# Tuning a minibinder against a lamprey zonadhesin-like protein

How does a small helical protein grip a surface made of strands and loops? This site on the zonadhesin-like protein of Petromyzon marinus mixes oily side chains with charged ones and exposed backbone. A binder has to cover the oily parts while offering polar groups a replacement for the water they lose.

The target sequence: MGWEQWNGPTNTENTGPDDDFSRPGFGNYLLLDSEYNNPGTALLLESPALRSSGCLVLSFHYFLYGSAETMAINVYINKAVNGQPVWTVQGNQGEQWILARVMFPESGNVQFAIEGVRGETPESDIAVDSVCISVCEPSGKYEVVVVAVFI

The starting binder, 79 residues long: MEEYIKKLIESIEKYLESDDPKELKAVPSLPHPSDDPKIREIDEIAADINGLGRKNIYSDEQKKEFLRALKKRLEKLLQ

Computed backbone of the complex, before any changes:
């Protein structure tokens, strides 16, 4: 029930990673385990409330591998006032960790949220790792990394 | 690595010509973390390109401005 800190292979065949992205063999990742969550269950992972001075970027690696077509990851910015995701991926993305980056290229208060949606079949484990929030440049020229602890 | 950068540039160029968001998702991210800052920058650019091909908050013109800037960064990295 909820995101679990996990290491190594997941319990369900043909879905989920065999190890974490950041430190294979040593590290942990967060898992939405299809075995412990009902189809259509959505689990939210929220950042602290942050202030942007002009650009913040949420970065994370995700593993979305399995036969379930409705398994998904959604990212929200200020979900309490905006009900629409600003970034989404759905269905099988291959047996690989993939880097995601979601920018908030404005100043102001921001809270990021990563939502995992359990798909219609057990082959819908969802994993995230290396979740980080950093300062960015809206023009894409240079970045200054500010690590906010999110997991 | 040179060929990967060229594929990313090609992905941007094809999007700018066709307006087809599938072009921005054609090149996958690198499979392993790297301590090399140049490789990390390339991977971040690849993720930015892919994200602009997915649902996002940008207008089409904002996407194109950003993608042109990313293309310039990629071209410098080929040096």
């Amino acid at each position: 029930m909820g995101w679990e800190q996990w290491n190594g292979p997941t319990n369900t065949e043909n879905t989920g990673p065999d190890d974490d992205f950041s430190r294979p063999g040593f590290g942990n990742y967060l898992l939405l385990d299809s075995e412990y969550n009902n189809p259509g269950t959505a689990l939210l992972l929220e950042s602290p409330a942050l202030r942007s001075s002009g650009c913040l970027v949420l970065s994370f690696h995700y593993f979305l591998y399995g036969s379930a077509e409705t398994m998904a990851i959604n990212v929200y910015i200020n979900k309490a006032v905006n009900g629409q995701p600003v970034w989404t991926v759905q269905g099988n993305q291959g047996e690989q960790w993939i880097l995601a980056r979601v920018m908030f290229p404005e100043s102001g208060n921001v809270q990021f949220a990563i939502e995992g949606v359990r798909g219609e079949t057990p082959e819908s484990d969802i994993a995230v790792d290396s979740v980080c929030i950093s300062v960015c440049e809206p023009s894409g020229k240079y970045e200054v990394v500010v690590v906010a602890v999110f997991i | 690595m040179e060929e990967y950068i060229k594929k990313l540039i090609e992905s941007i160029e094809k999007y700018l010509e066709s307006d087809d968001p599938k072009e921005l998702k054609a090149v996958p991210s690198l499979p392993h973390p790297s301590d090399d800052p140049k490789i990390r920058e390339i991977d971040e650019i690849a993720a930015d390109i892919n994200g602009l091909g997915r649902k996002n908050i940008y207008s089409d013109e904002q996407k194109k401005e950003f993608l042109r800037a990313l293309k310039k960064r990629l071209e410098k990295l080929l040096q």

Every structure and every change in binding described here comes from computation, and none from measurement. Each variant makes its swaps in the parent sequence, meaning the best binder so far.

1. What does p.Asp48Glu do? In the binder's third helix, Asp48 lies against target Arg101 and forms a salt bridge with it. The swap is predicted to weaken binding greatly. The model finds no reliable placement for the binder, so there are no new contacts to read. Glutamate keeps the charge but adds a carbon, which suggests that reach matters.

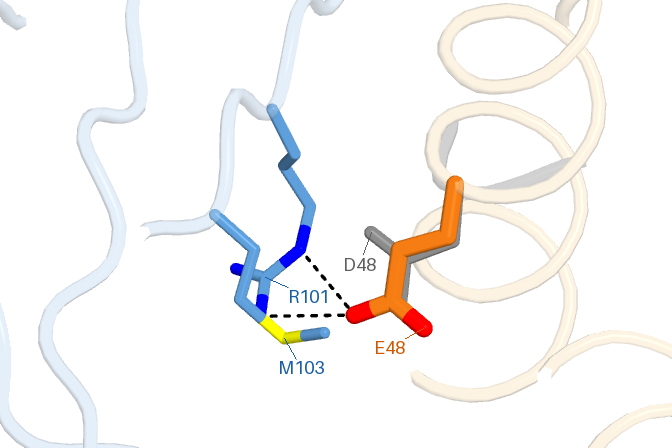
The p.Asp48Glu swap near target Arg101 and Met103, with the old side chain gray, the new one orange and target residues blue. These views use one predicted model apiece and draw its polar contacts as dashes; the text follows the consensus of the predictions, so the two can differ.

2. How does p.His32Val/p.Ala69Arg fare? Binder loop residue His32 grazes target Phe21, and Ala69, in the fourth helix, rests on target Ser139. Predicted binding is about the same. Val32 has no stable contact, while Arg69 meets Ser139 as alanine does, so its extra length seems to add little.

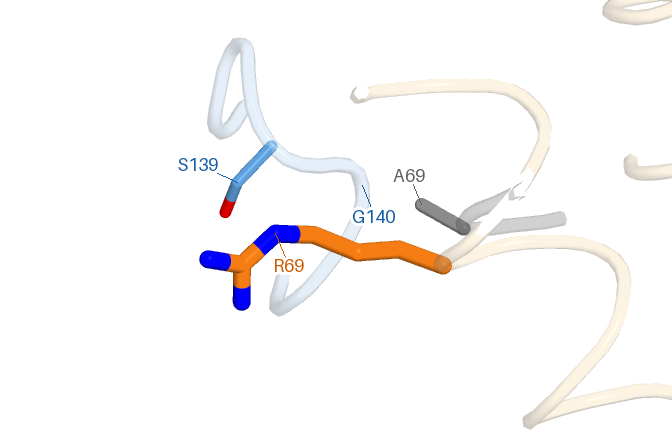
The p.Ala69Arg swap beside target Ser139 and Gly140.

3. What about p.Arg73Ser? From the fourth helix, Arg73 touches target Gly140 and hydrogen-bonds to its backbone. The prediction hardly moves. Ser73 makes no lasting contact, which implies that the arginine's hydrogen bond is worth little.

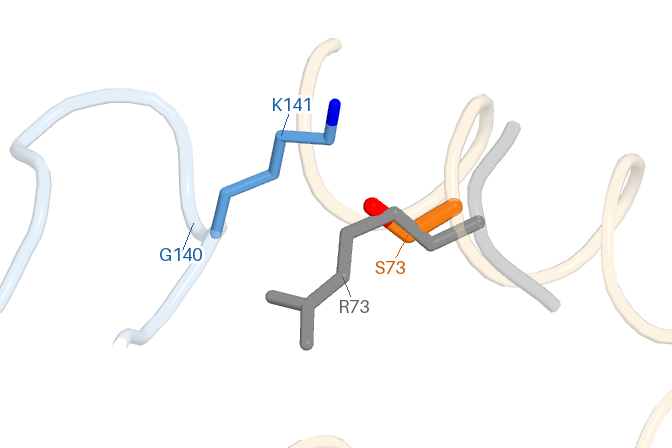
The p.Arg73Ser swap near target Gly140 and Lys141.

4. What follows from p.Asp48Gln, which puts a neutral amide in place of the acid paired with target Arg101? The result is a large predicted loss. The binder's position becomes uncertain, plausibly because glutamine both lacks the charge and is longer.

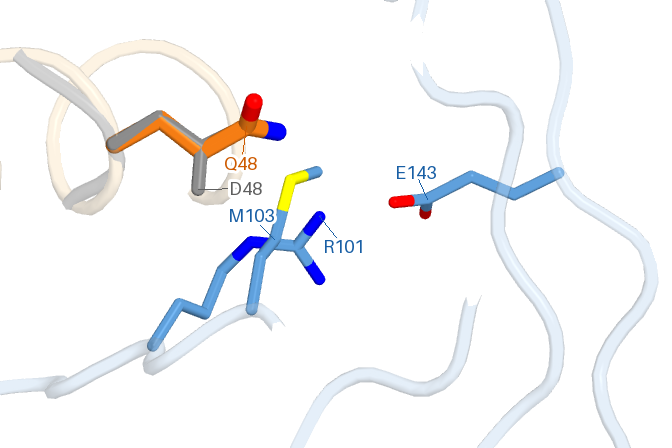
The p.Asp48Gln variant laid onto the parent's pose, with target Arg101, Met103 and Glu143.

5. And p.Asp48Pro, at the same salt bridge to target Arg101? This is predicted to weaken binding sharply, again with no trustworthy arrangement of the complex. Proline cannot pair with arginine and may also distort the helix.

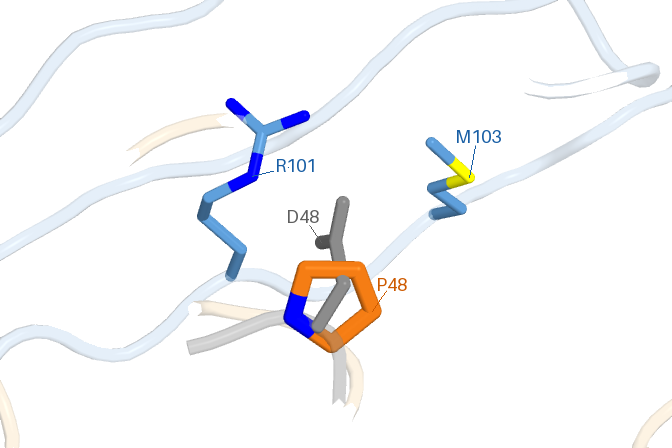
The p.Asp48Pro variant overlaid on the parent's pose, beside target Arg101 and Met103.

6. What happens when p.Arg73Asp reverses the charge of the residue bonded to target Gly140? Predicted binding holds roughly level. Asp73 only brushes target Gly140 and Lys141, further evidence that this position contributes little.

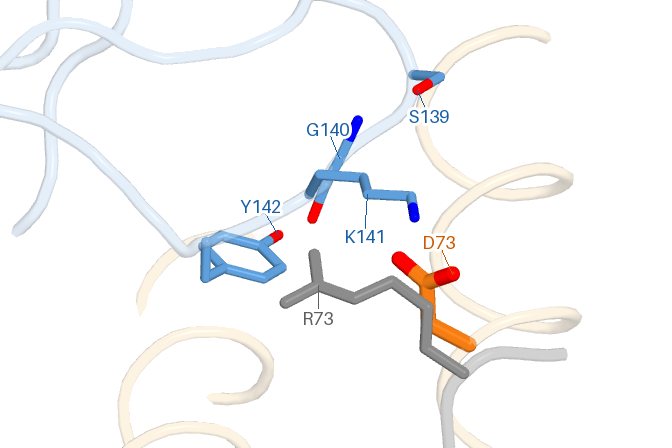
The p.Arg73Asp swap with target Ser139, Gly140, Lys141 and Tyr142.

7. Does p.Pro33Lys/p.Asp43Gln make a difference? Pro33, in a binder loop, sits against target Phe21, while Asp43 in the third helix skims target Leu99. There is no clear predicted change. Lys33 keeps the Phe21 contact and hydrogen-bonds to the backbone of target Ser22, and Gln43 still skims Leu99. The new bond may merely replace one with water.

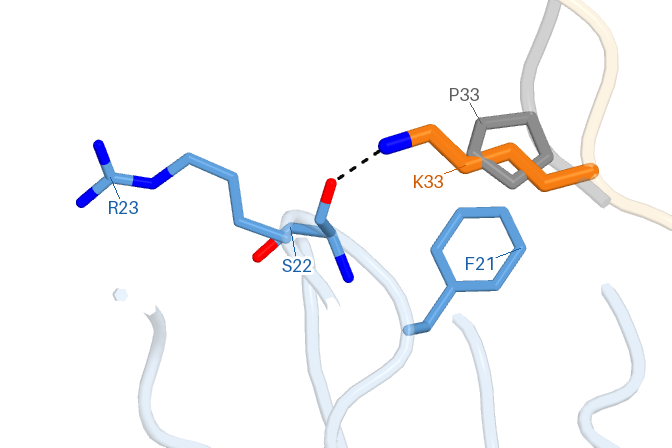
The p.Pro33Lys swap near target Phe21, Ser22 and Arg23.

8. How do the swaps in p.Asp48Glu/p.Arg73Ala combine? The old residues engage target Arg101 and Gly140, respectively. A large loss is predicted, and the binder cannot be placed with confidence. The glutamate probably suffices to explain this, since it has that effect alone.

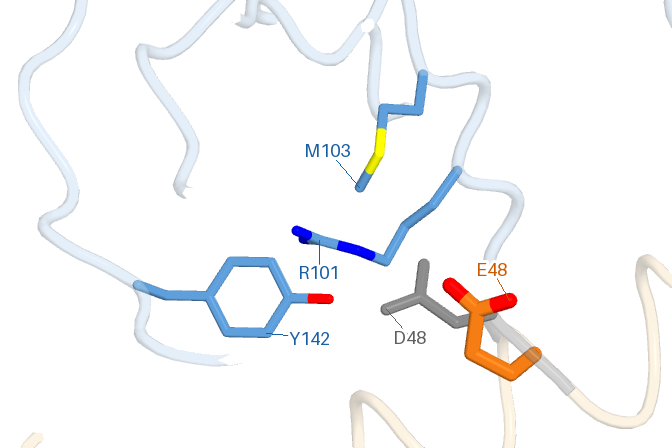
The p.Asp48Glu swap with target Arg101, Met103 and Tyr142.

9. What comes of p.Pro33Lys/p.Ala69Lys, replacing the residues that rest on target Phe21 and Ser139? The pair is predicted to strengthen binding and becomes the parent sequence. Both lysines keep those contacts, and Lys33 hydrogen-bonds to the Phe21 backbone. Binder Ser29 gains a backbone-to-backbone bond with target Leu99, while binder Leu30 and Pro31 meet target Gln96 and Phe21. The loop may settle more closely, though neither swap can be credited alone.

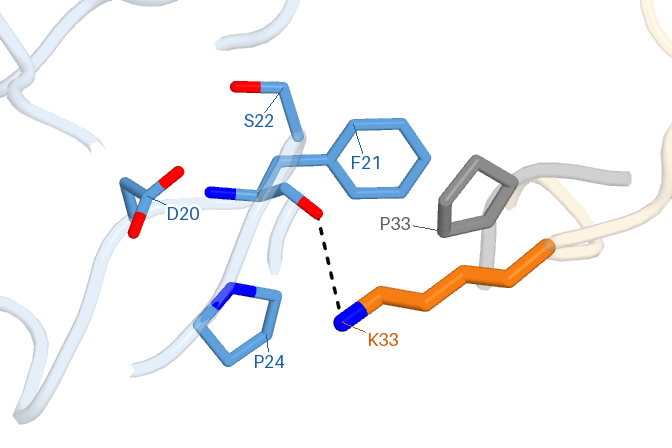
The p.Pro33Lys swap among target Asp20, Phe21, Ser22 and Pro24.

10. What is the effect of p.Lys55Met? In the parent, this loop lysine lies against target Pro85 and Val86 and hydrogen-bonds to target Gln84 and the Pro85 backbone. The swap brings a predicted gain and is carried forward. Met55 nestles against target Val86, Trp87 and Val102, an oily patch that likely prefers an uncharged chain. Binder Arg54 and Asn56 gain hydrogen bonds to the target backbone at Thr88 and Pro85, although binder Ser29 loses its bonds to target Leu99.

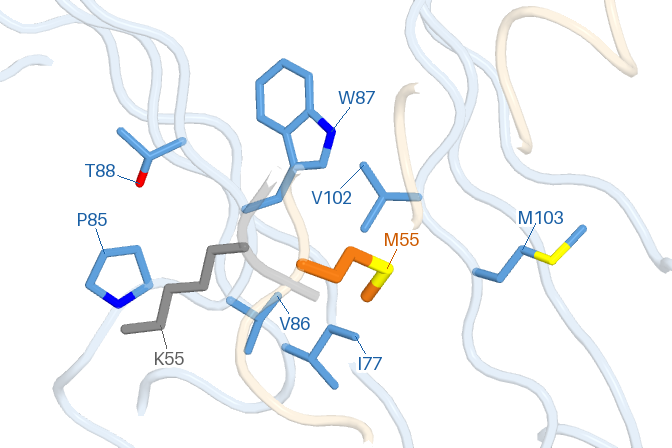
The p.Lys55Met swap amid target residues including Pro85, Val86, Trp87 and Val102.

11. How do the aromatic rings of p.Lys33Trp/p.Lys69Phe fare? In the current parent, Lys33 contacts target Phe21 and bonds to the Ser22 backbone, while Lys69 just reaches target Pro138. Predicted binding is essentially unchanged, and the lysines stay. Trp33 lies against target Phe21 and His61, and Phe69 against target Ser139, but binder Arg54 loses its bond to target Thr88. These changes may cancel out.

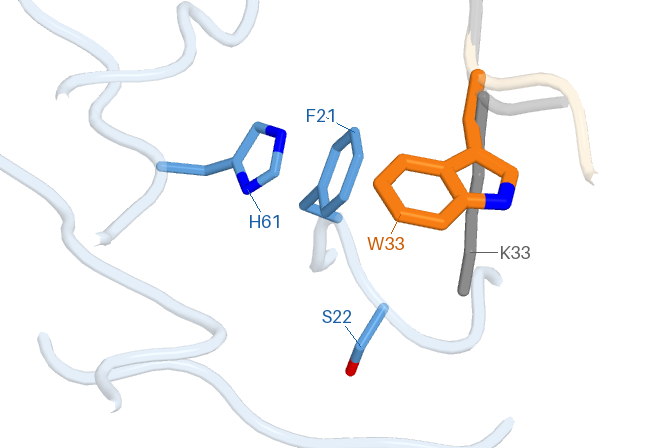
The p.Lys33Trp swap beside target Phe21, Ser22 and His61.

12. What does p.Tyr58His change? This loop tyrosine leans on target Pro105 and hydrogen-bonds to the backbone of target Met103. The swap is predicted to weaken binding. His58 retains the proline contact but not the bond, probably because it is too short, and binder Phe66 also loses touch with Met103.

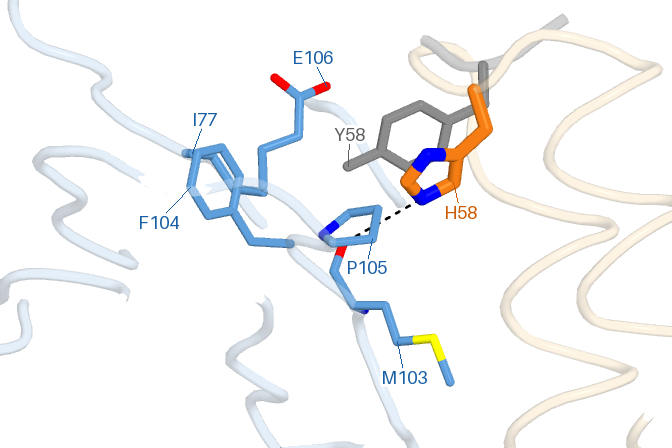
The p.Tyr58His swap near target Met103, Phe104 and Pro105.

13. What about p.Tyr58Leu/p.Arg73Asn, replacing residues bonded to the target backbone at Met103 and Gly140? The answer is a predicted loss. Leu58 still touches target Pro105 but has no hydroxyl to offer, and Asn73 only grazes Gly140. Given the tolerance at position 73, the missing tyrosine is the likelier cause, though this variant does not isolate it.

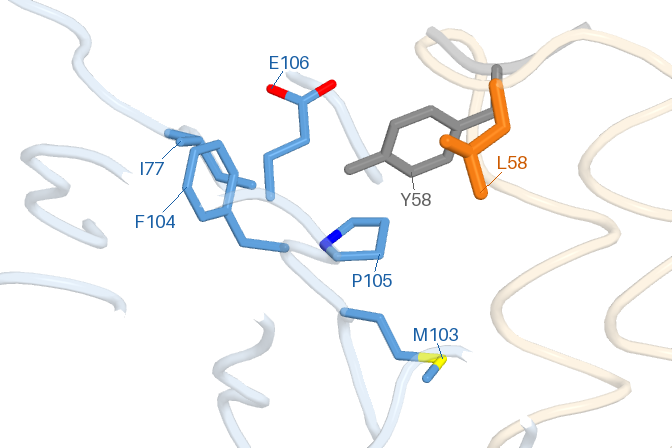
The p.Tyr58Leu swap near target Met103, Phe104 and Pro105.

14. Where does p.Ser29Leu/p.Phe66Leu lead? Binder loop residue Ser29 scarcely meets target Ile98, and Phe66 in the fourth helix covers target Met103 and Pro138. Together the swaps are predicted to strengthen binding, and both enter the parent sequence. Leu29 sits against Ile98, Leu66 contacts target Pro105 and Pro138, and binder Glu44 gains a salt bridge to target Arg101. Better nonpolar fit and the added charge pair may both help, but each swap's share is unknown.

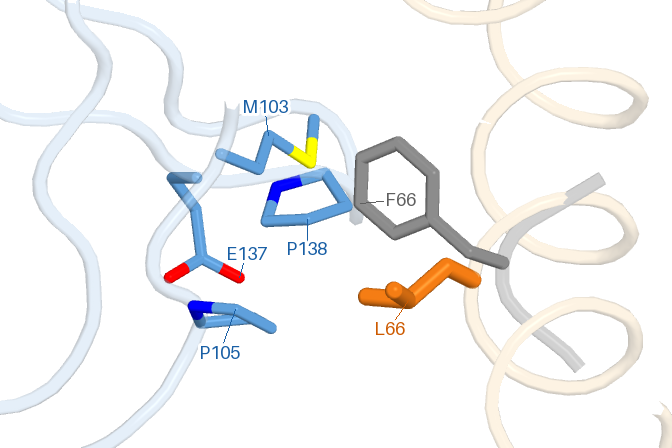
The p.Phe66Leu swap with target Met103, Pro105, Glu137 and Pro138.

15. Does p.Arg73Phe matter, with the arginine now resting on target Ser139 and Gly140? The prediction stays much the same, so the parent is kept. Phe73 makes only glancing contact with Gly140. Elsewhere, gains and losses appear to balance: binder Pro31 replaces Lys33 against target Phe21, and binder Leu66 trades target Pro138 for Met103.

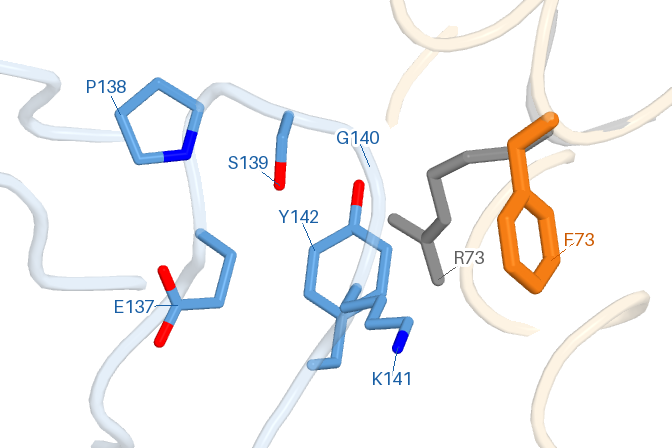
The p.Arg73Phe swap alongside target residues Glu137 through Tyr142.

16. What happens with p.Arg54Pro? Arg54, in the third helix, stretches across target Trp87 and Val89. The predicted loss is large. Pro54 hardly reaches target Val86 and Trp87, binder Met55 leaves Trp87, and binder Asn56 loses its backbone bond to Val86. The salt bridge from binder Glu44 also goes. Proline probably both removes a long contact surface and distorts the neighboring backbone.

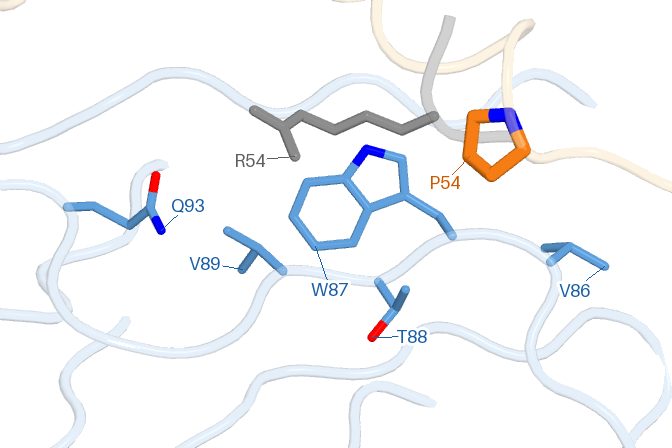
The p.Arg54Pro swap near target Val86, Trp87, Thr88 and Val89.

17. How does p.Ala47Ser/p.Asp48Ser turn out? In the third helix, Ala47 tucks against target Leu99 and Arg101, while Asp48 pairs with Arg101 and touches target Met103. The variant is predicted to weaken binding substantially. Ser47 keeps its contacts and bonds to the Leu99 backbone, and Ser48 bonds to Arg101, yet both salt bridges to that arginine disappear. Neutral hydrogen bonds seem a poor substitute, although neither serine is tested alone.

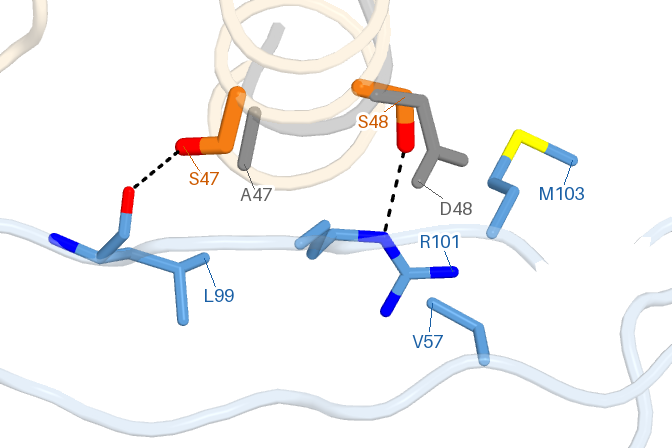
The p.Ala47Ser/p.Asp48Ser swaps with target Val57, Leu99, Arg101 and Met103.

The best design overall is variant 14, which carries p.Ser29Leu/p.Pro33Lys/p.Lys55Met/p.Phe66Leu/p.Ala69Lys. It shows a large predicted gain over the start, with a confidently modelled interface.

Its sequence: MEEYIKKLIESIEKYLESDDPKELKAVPLLPHKSDDPKIREIDEIAADINGLGRMNIYSDEQKKELLRKLKKRLEKLLQ

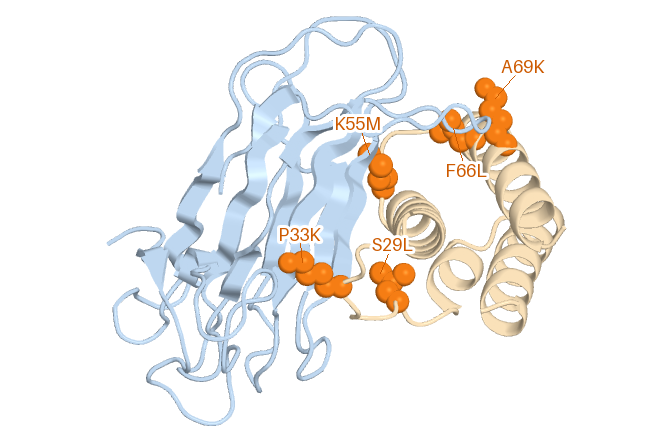
The final complex, with the target pale blue, the binder pale orange and side chains that differ from the start as orange spheres.

What does this target want from a binder? The predictions favor a short acid, aspartate, at binder position 48 facing target Arg101, with binder Glu44 and Ala47 alongside. They also favor a binder segment that follows the target strand from Val86 to Val89: a long arginine at 54, an oily methionine at 55 and a backbone hydrogen bond from 56. At binder position 58 they prefer tyrosine, which both covers target Pro105 and reaches the Met103 backbone.

Around this core, leucines at binder positions 29 and 66 are favored as a pair. So are lysines at 33 and 69, although aromatic residues there do about as well, and position 73 accepts very different side chains. The predictions argue against lengthening or neutralizing the binder's Asp48, putting proline at 48 or 54, and giving up the hydrogen bond from Tyr58.